Designing a nanobody against a beta-lactamase hydrolase-like protein

The target is a beta-lactamase hydrolase-like protein from Rhodobacterales, possibly a single domain of it. The site consists mostly of loops, bordered by short stretches of helix, and mixes charged and nonpolar side chains.

Target sequence: MQITQLDAQTYVGPQISIANLNDLKGLNVKTVVVARPEGETADQTAISEVRDAADALGITVHQIPVVPGNIADADVRAFRAIASEATHPVFACCRSGMRATSLWALSAAEQGQSPDEILRMAKAAGFDLTPLLARLSVNAA

Starting nanobody: EVQLVESGGGLVQTGDSLRLSCAASGSIPYINEMAWFRQAPGKQRELVARVFGSGSTDYADFAKVRFTISRDTAKQTVYLQMSSLRPEDTAVYYCAVESFFGDYWGQGTQVTVSS

A model of the two together, with the target as the first chain:
Amino acid sequence: MQITQLDAQTYVGPQISIANLNDLKGLNVKTVVVARPEGETADQTAISEVRDAADALGITVHQIPVVPGNIADADVRAFRAIASEATHPVFACCRSGMRATSLWALSAAEQGQSPDEILRMAKAAGFDLTPLLARLSVNAA
Amino acid sequence: EVQLVESGGGLVQTGDSLRLSCAASGSIPYINEMAWFRQAPGKQRELVARVFGSGSTDYADFAKVRFTISRDTAKQTVYLQMSSLRPEDTAVYYCAVESFFGDYWGQGTQVTVSS
């Protein structure tokens, strides 16, 4: 599983599996955000199974069911609320990590981080978030 | 709508190799992932391999040694090289693409491996 660090408090990656939860524990992650609806792909581990296994490891699981191509303002606010309360690093995932990275990016822009720097950090993590530039720029102004 | 088109499937013998190809019928902007899934009769669809926009790959355990995913980003084409095929690899193989704007699936290509 590819787990990529965006900043000191945020990791992103593709859909989590039960086998990957120990990797997250090794990174001191205690909060997981599953940023996709249930049942998007047949290989997707059900969130109830993720929660059950994560509870055994002391990891809290949240779902923000971000629809592909439509990242709502409410989704961004939910992510920011979860991240602001976390005392340990957060891992956010979706199918490829792109929606999770988008939530982080929009949250960072709302907190005043430069859109250009956000796009550079996302690109370094393997995600081209150019489609979000206009939206990131509104928050930075 | 853009369609994904798989090719390269067929009937082969145990131990043979096959190369599957999948191409988009048009342009898909901002691709984040290209992947192969398979579905054997009576089983759930399962991941075979994926390649991310970064070029990094991820394989199912059964595929790690025998299969290789690759891509041609200029042609928006993904490949699956399958070696040392076994009867249990018999399945319909599906191409999948995730972009910023949506997900795309092919109709599948049959691979049948006889004893």

All structures and binding outcomes here are computed predictions rather than measurements. Numbering runs sequentially along each chain, without an antibody scheme.

Initially, the binder's E33, E98 and D103 gather around the target's R95. Its Y30, N32, F100 and F101 cover the region around the target's M98 and P131, while its CDR2 reaches the target's P14, D43 and N-terminus. Each variant edits the binder and is compared with the best design so far.

R50F/S99N is predicted to strongly disfavor binding. No reliable pose emerges. Phenylalanine cannot make the salt bridge that R50, in CDR2, forms with the target's D43, while S99, in CDR3, had no stable contact to lose. Either edit could be responsible.

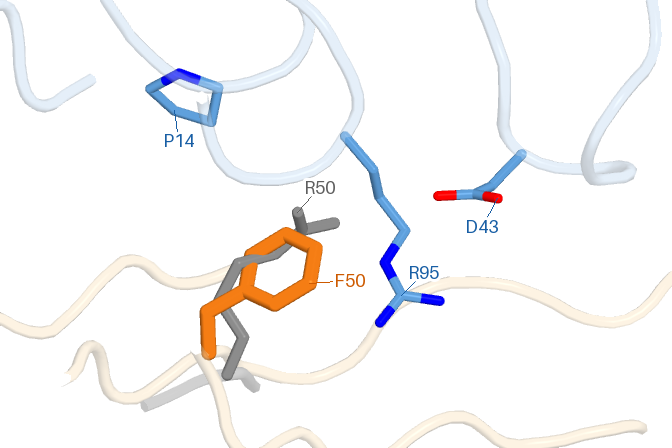
R50F near the target's P14, D43 and R95, with the old side chain gray, the new one orange and target residues blue. Only one of the repeated predictions is pictured each time, with dashes for its possible hydrogen bonds; the description keeps to bonds found in a majority of the models.

The S56E/F100W variant is predicted to perform worse than the starting design. E56 trades a hydrogen bond to the target's Q2 for packing. Tryptophan keeps the contacts with the target's M98, P131 and L132 and adds G69 and S102, but the binder's F101 loses P131. The larger ring may crowd its neighbor.

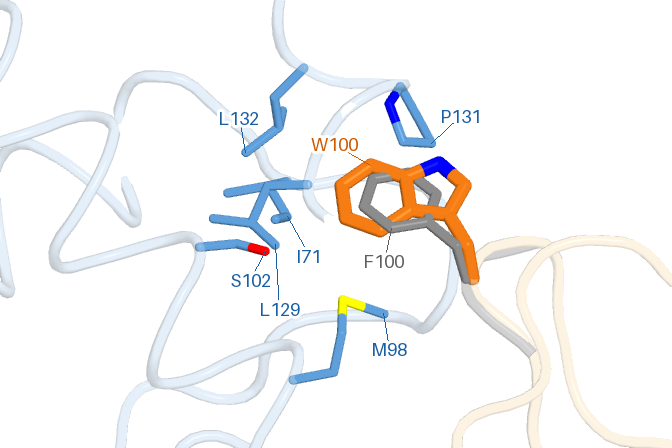
F100W among the target's I71, M98, S102, P131 and L132.

S56Y/A96V compromises predicted affinity. Y56 packs on the target's Q2 and hydrogen-bonds to its M1 backbone, while V96 in CDR3, like alanine, only grazes the target's R95. Salt bridges from the binder's R50 to D43 and from its E98 to R99 disappear, and contacts gained elsewhere apparently do not compensate.

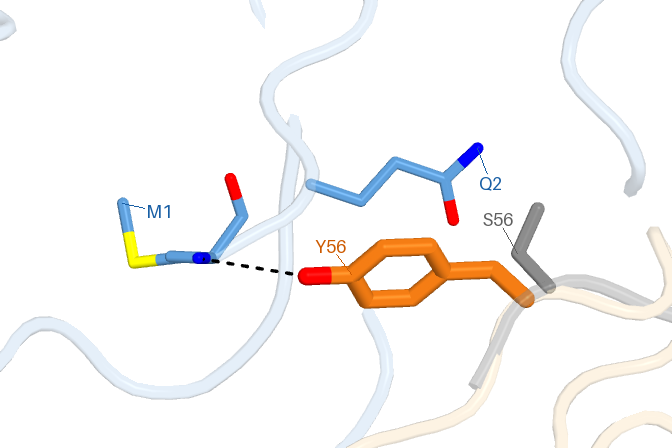
S56Y beside the target's M1 and Q2.

For predicted binding, S54N/A96S is beneficial. Both positions previously made only glancing contact. Now N54 in CDR2 hydrogen-bonds to the target's A124 backbone and packs on G126, and the binder's new S96 hydroxyl hydrogen-bonds to R95. The binder's N32 also gains the target's F127 and D128 backbone. The same two salt bridges vanish here, so neither seems indispensable. Both edits are carried forward.

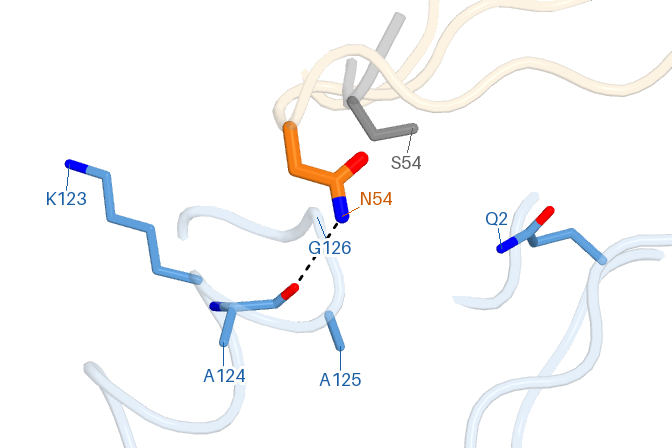
S54N near the target's Q2, A124 and G126.

Y30G/F100W is expected to strongly disfavor binding. Glycine removes the CDR1 ring that lay against the target's T130 and P131. W100 retains most of phenylalanine's contacts but loses the target's L129, and the binder's N32 lets go of F127 and D128. Extra bulk at one position evidently does not replace a ring at the other.

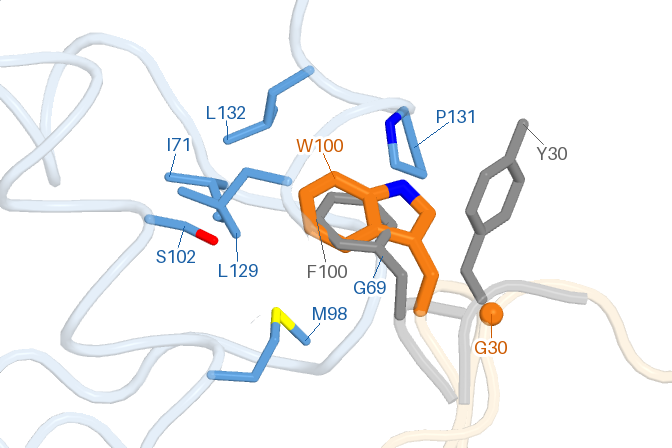
F100W, made with Y30G, near the target's G69, M98, L129 and P131.

The N32K/E33N variant is modelled to perform far worse than the best design so far. It has no dependable pose. In CDR1, N32 had contacted the target's M98, F127 and D128, and E33 formed a salt bridge with R95. Removing an acid and adding a base beside that arginine plausibly spoils the charge match.

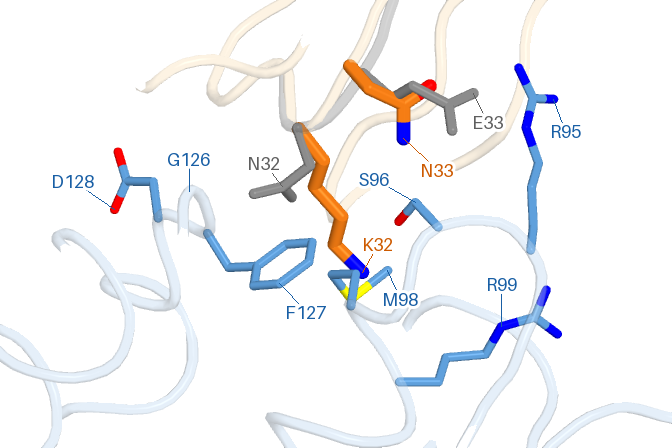
N32K/E33N laid onto the earlier design's pose, near the target's R95, M98, F127 and D128.

S56R/G102A spares predicted affinity. Where serine only brushed the target's Q2, arginine hydrogen-bonds to Q2 and T4. A102 in CDR3 gives up glycine's faint contact with the target's P68, and the binder's F100 stops packing on G69. Gains and losses may cancel, and neither edit is kept.

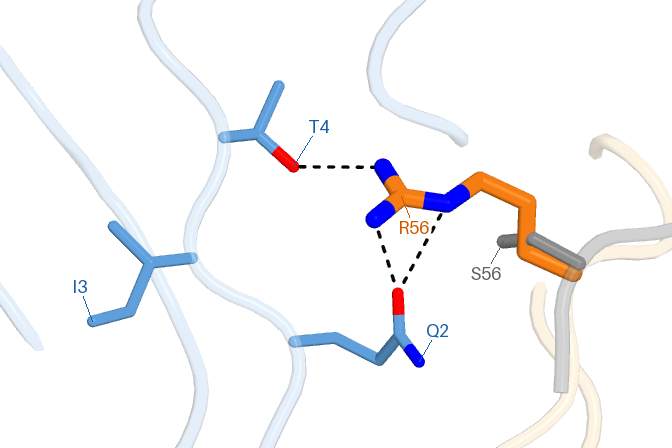
S56R beside the target's Q2, I3 and T4.

For computed binding, Y30G/F101W is detrimental. W101 packs on the target's P131 as phenylalanine did, while G30 again gives up T130 and P131. The binder's N32 and F100 also lose F127 and L129, respectively. Two setbacks sharing Y30G suggest that the ring matters, although neither isolates it.

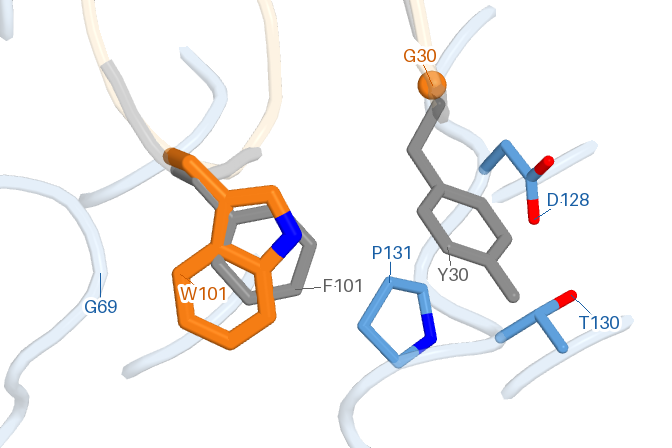
F101W, made with Y30G, near the target's D128, T130 and P131.

V97R/F101Y has a neutral predicted influence on binding. In CDR3, R97 skims the target's R95 just as valine did, and Y101 preserves the packing on P131. Neither the charge nor the hydroxyl finds a new partner, and the edits are dropped.

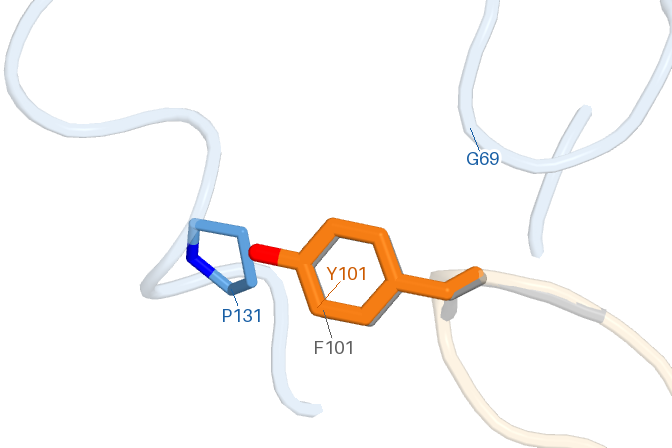
F101Y near the target's G69 and P131.

The E98N/F100L variant is expected to perform far worse than the best design so far. The pose becomes uncertain. The binder's E98 had packed on R95 and hydrogen-bonded to the target's S96, while F100 lay against M98, L129, P131 and L132. The loss of charge, of the broad aromatic face, or of both could explain this.

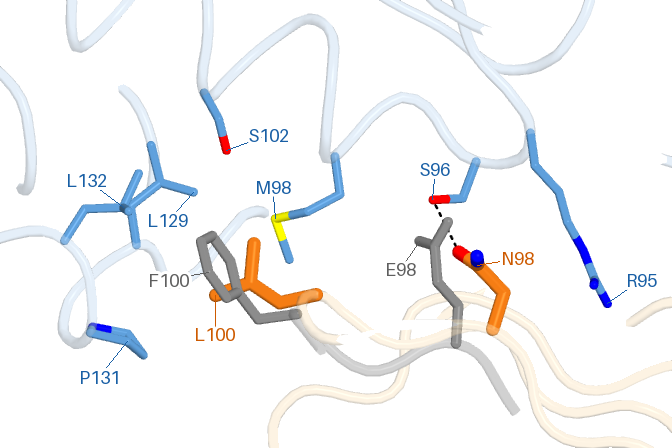
F100L/E98N near the target's R95, S96, M98, P131 and L132.

N32Y/F100Y boosts predicted affinity. Y32 keeps asparagine's contacts with the target's M98, F127 and D128 backbone, and its ring may cover the nonpolar pair better. Y100 retains M98 and P131 but loses G69, L129 and L132. Meanwhile the binder's framework F37 settles against the target's T41 and A42. Both edits are carried forward.

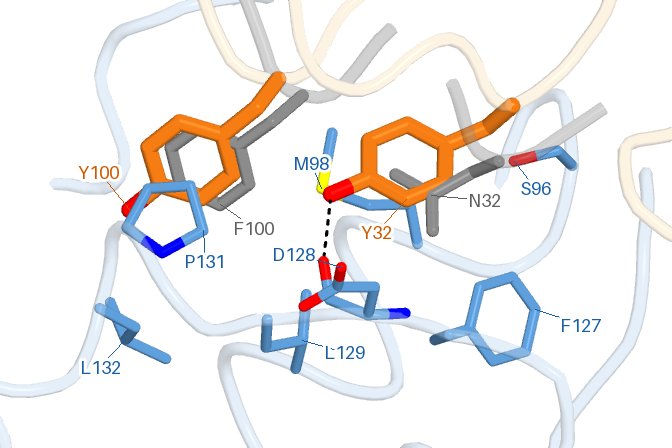
F100Y/N32Y among the target's M98, F127, D128, P131 and L132.

For modelled binding, S99Y/Y100K is severely detrimental. No convincing pose remains. Lysine puts a charge where a ring covered the target's nonpolar M98 and P131, and tyrosine adds bulk where the binder's S99 scarcely met M98. Either could disrupt the fit of CDR3.

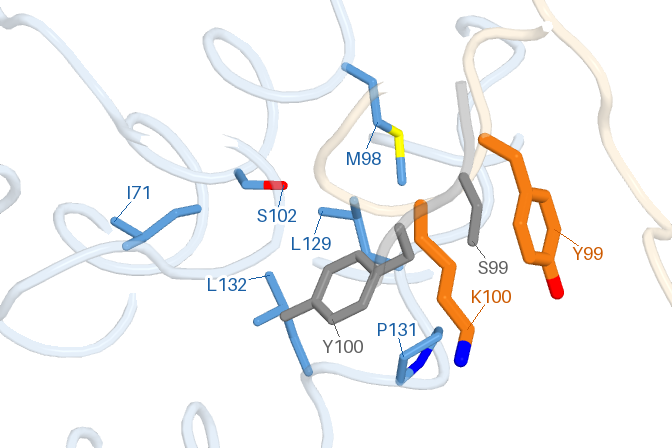
Y100K/S99Y near the target's I71, M98, P131 and L132.

Y32N/E98D is predicted to strongly disfavor binding. The restored N32 still packs on the target's M98 and F127 but misses the D128 backbone. D98 keeps the charge and the contacts with the target's R95 and S96, yet the binder's F37 leaves T41 and A42. The shorter acid may shift the binder, but the reversal at position 32 could matter as much.

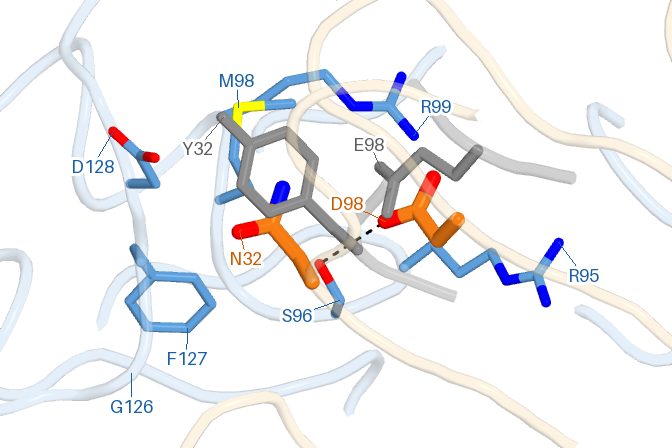
Y32N/E98D near the target's R95, S96, M98, F127 and D128.

The S56T/Y100F variant is predicted to perform better than the best design so far. T56 packs against the target's Q2, replacing the hydrogen bond serine had regained. Phenylalanine keeps the target's M98 and P131, recovers L132 and adds I71, suggesting that this patch suits a ring without a hydroxyl. Both edits are carried forward. With F100 restored, N32Y looks the likelier source of the earlier gain.

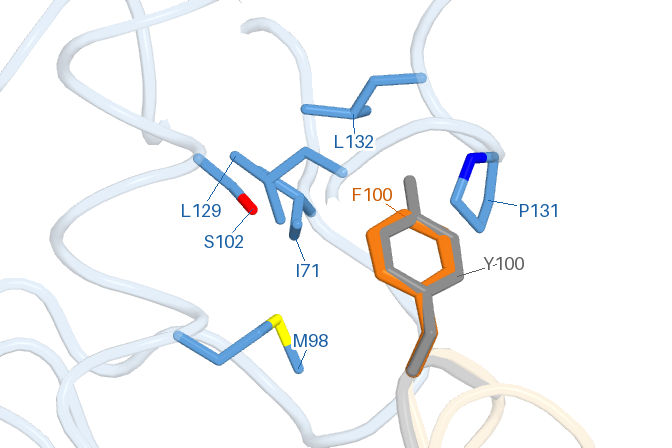
Y100F among the target's I71, M98, P131 and L132.

Y30F/F52I compromises computed affinity. F30 preserves tyrosine's packing on the target's D128, T130 and P131. I52, however, loses the hold that the CDR2 phenylalanine had on the target's P14 and S96. This points toward F52I, perhaps because isoleucine lacks the ring's reach.

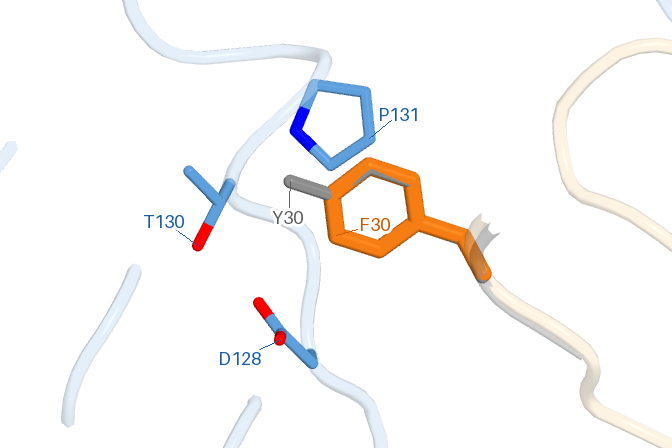
Y30F beside the target's D128, T130 and P131.

For predicted binding, E98K/S99N is highly detrimental. The binder has no trustworthy pose. Lysine replaces an acid lying against the target's R95 and hydrogen-bonding to its S96, so repulsion is plausible. S99N, which replaces a serine only marginally touching the target's M98, has accompanied a lost pose before and may contribute.

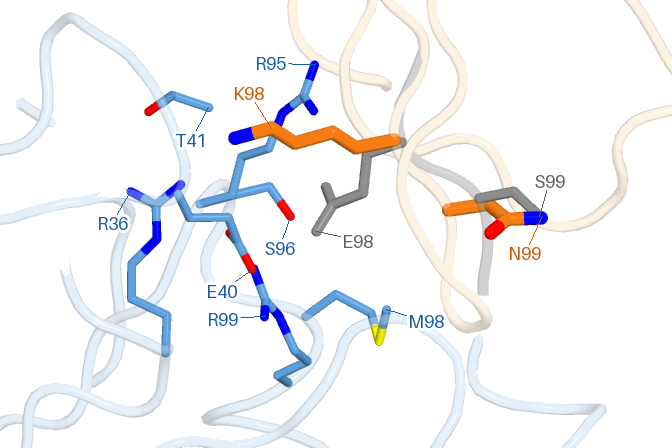
E98K/S99N laid onto the earlier design's pose, near the target's R95, S96, M98 and R99.

S96A/G102K is expected to disfavor binding. Alanine removes the hydroxyl that hydrogen-bonded to the target's R95, consistent with the earlier benefit of a variant introducing serine here. K102 merely grazes the target's P68, where glycine brushed both P68 and G69, and the binder's F100 loses I71.

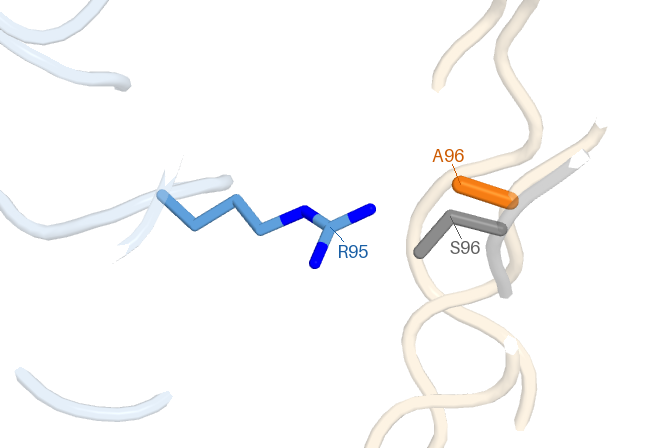
S96A beside the target's R95.

The S99R/G102Y variant is modelled to perform far worse than the best design so far. Again no pose is reliable. The binder's S99 and G102 had only slight contact with the target, at M98 and at P68 and G69, so lost contacts explain little. These small residues may instead let CDR3 adopt the shape it needs.

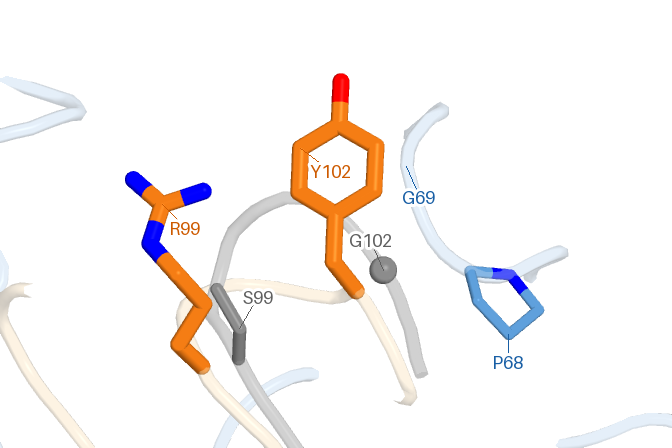
G102Y, made with S99R, near the target's P68 and G69.

The best design overall carries N32Y/S54N/S56T/A96S. It is predicted to bind far better than the start, with a confidently modelled interface. In it, the binder's N54 hydrogen-bonds to the target's Q2 rather than A124, and R50 again forms its salt bridge with D43.

Final nanobody: EVQLVESGGGLVQTGDSLRLSCAASGSIPYIYEMAWFRQAPGKQRELVARVFGNGTTDYADFAKVRFTISRDTAKQTVYLQMSSLRPEDTAVYYCSVESFFGDYWGQGTQVTVSS

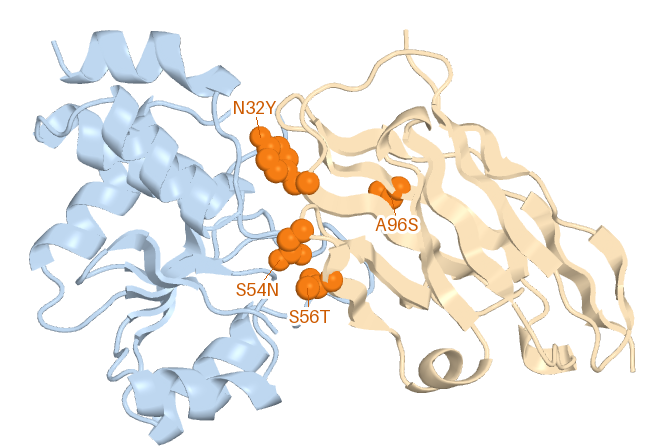
The final complex, with the target pale blue, the binder pale orange and side chains that differ from the start as orange spheres.

The predictions favor a binder that surrounds the target's R95 with acids and a small hydroxyl, supplied by E33, E98, D103 and S96. They also favor aromatic cover for the nonpolar surface: binder Y32 on the target's M98 and F127, F100 on I71, M98, P131 and L132, and Y30 and F101 on P131, with tyrosine apparently tolerated at 101. In CDR2, they favor F52 against the target's P14 and modest polar residues, N54 and T56, near Q2. The framework's F37, R45 and L47 add packing along the target's T41 to D43.

They argue against removing the binder's rings at 30 or 52, changing E98, or putting tryptophan, leucine or lysine at 100. Positions 99 and 102 seem best kept small, and every variant that enlarged S99 lost a reliable pose. Because the edits came in pairs, these preferences for individual positions remain inferences.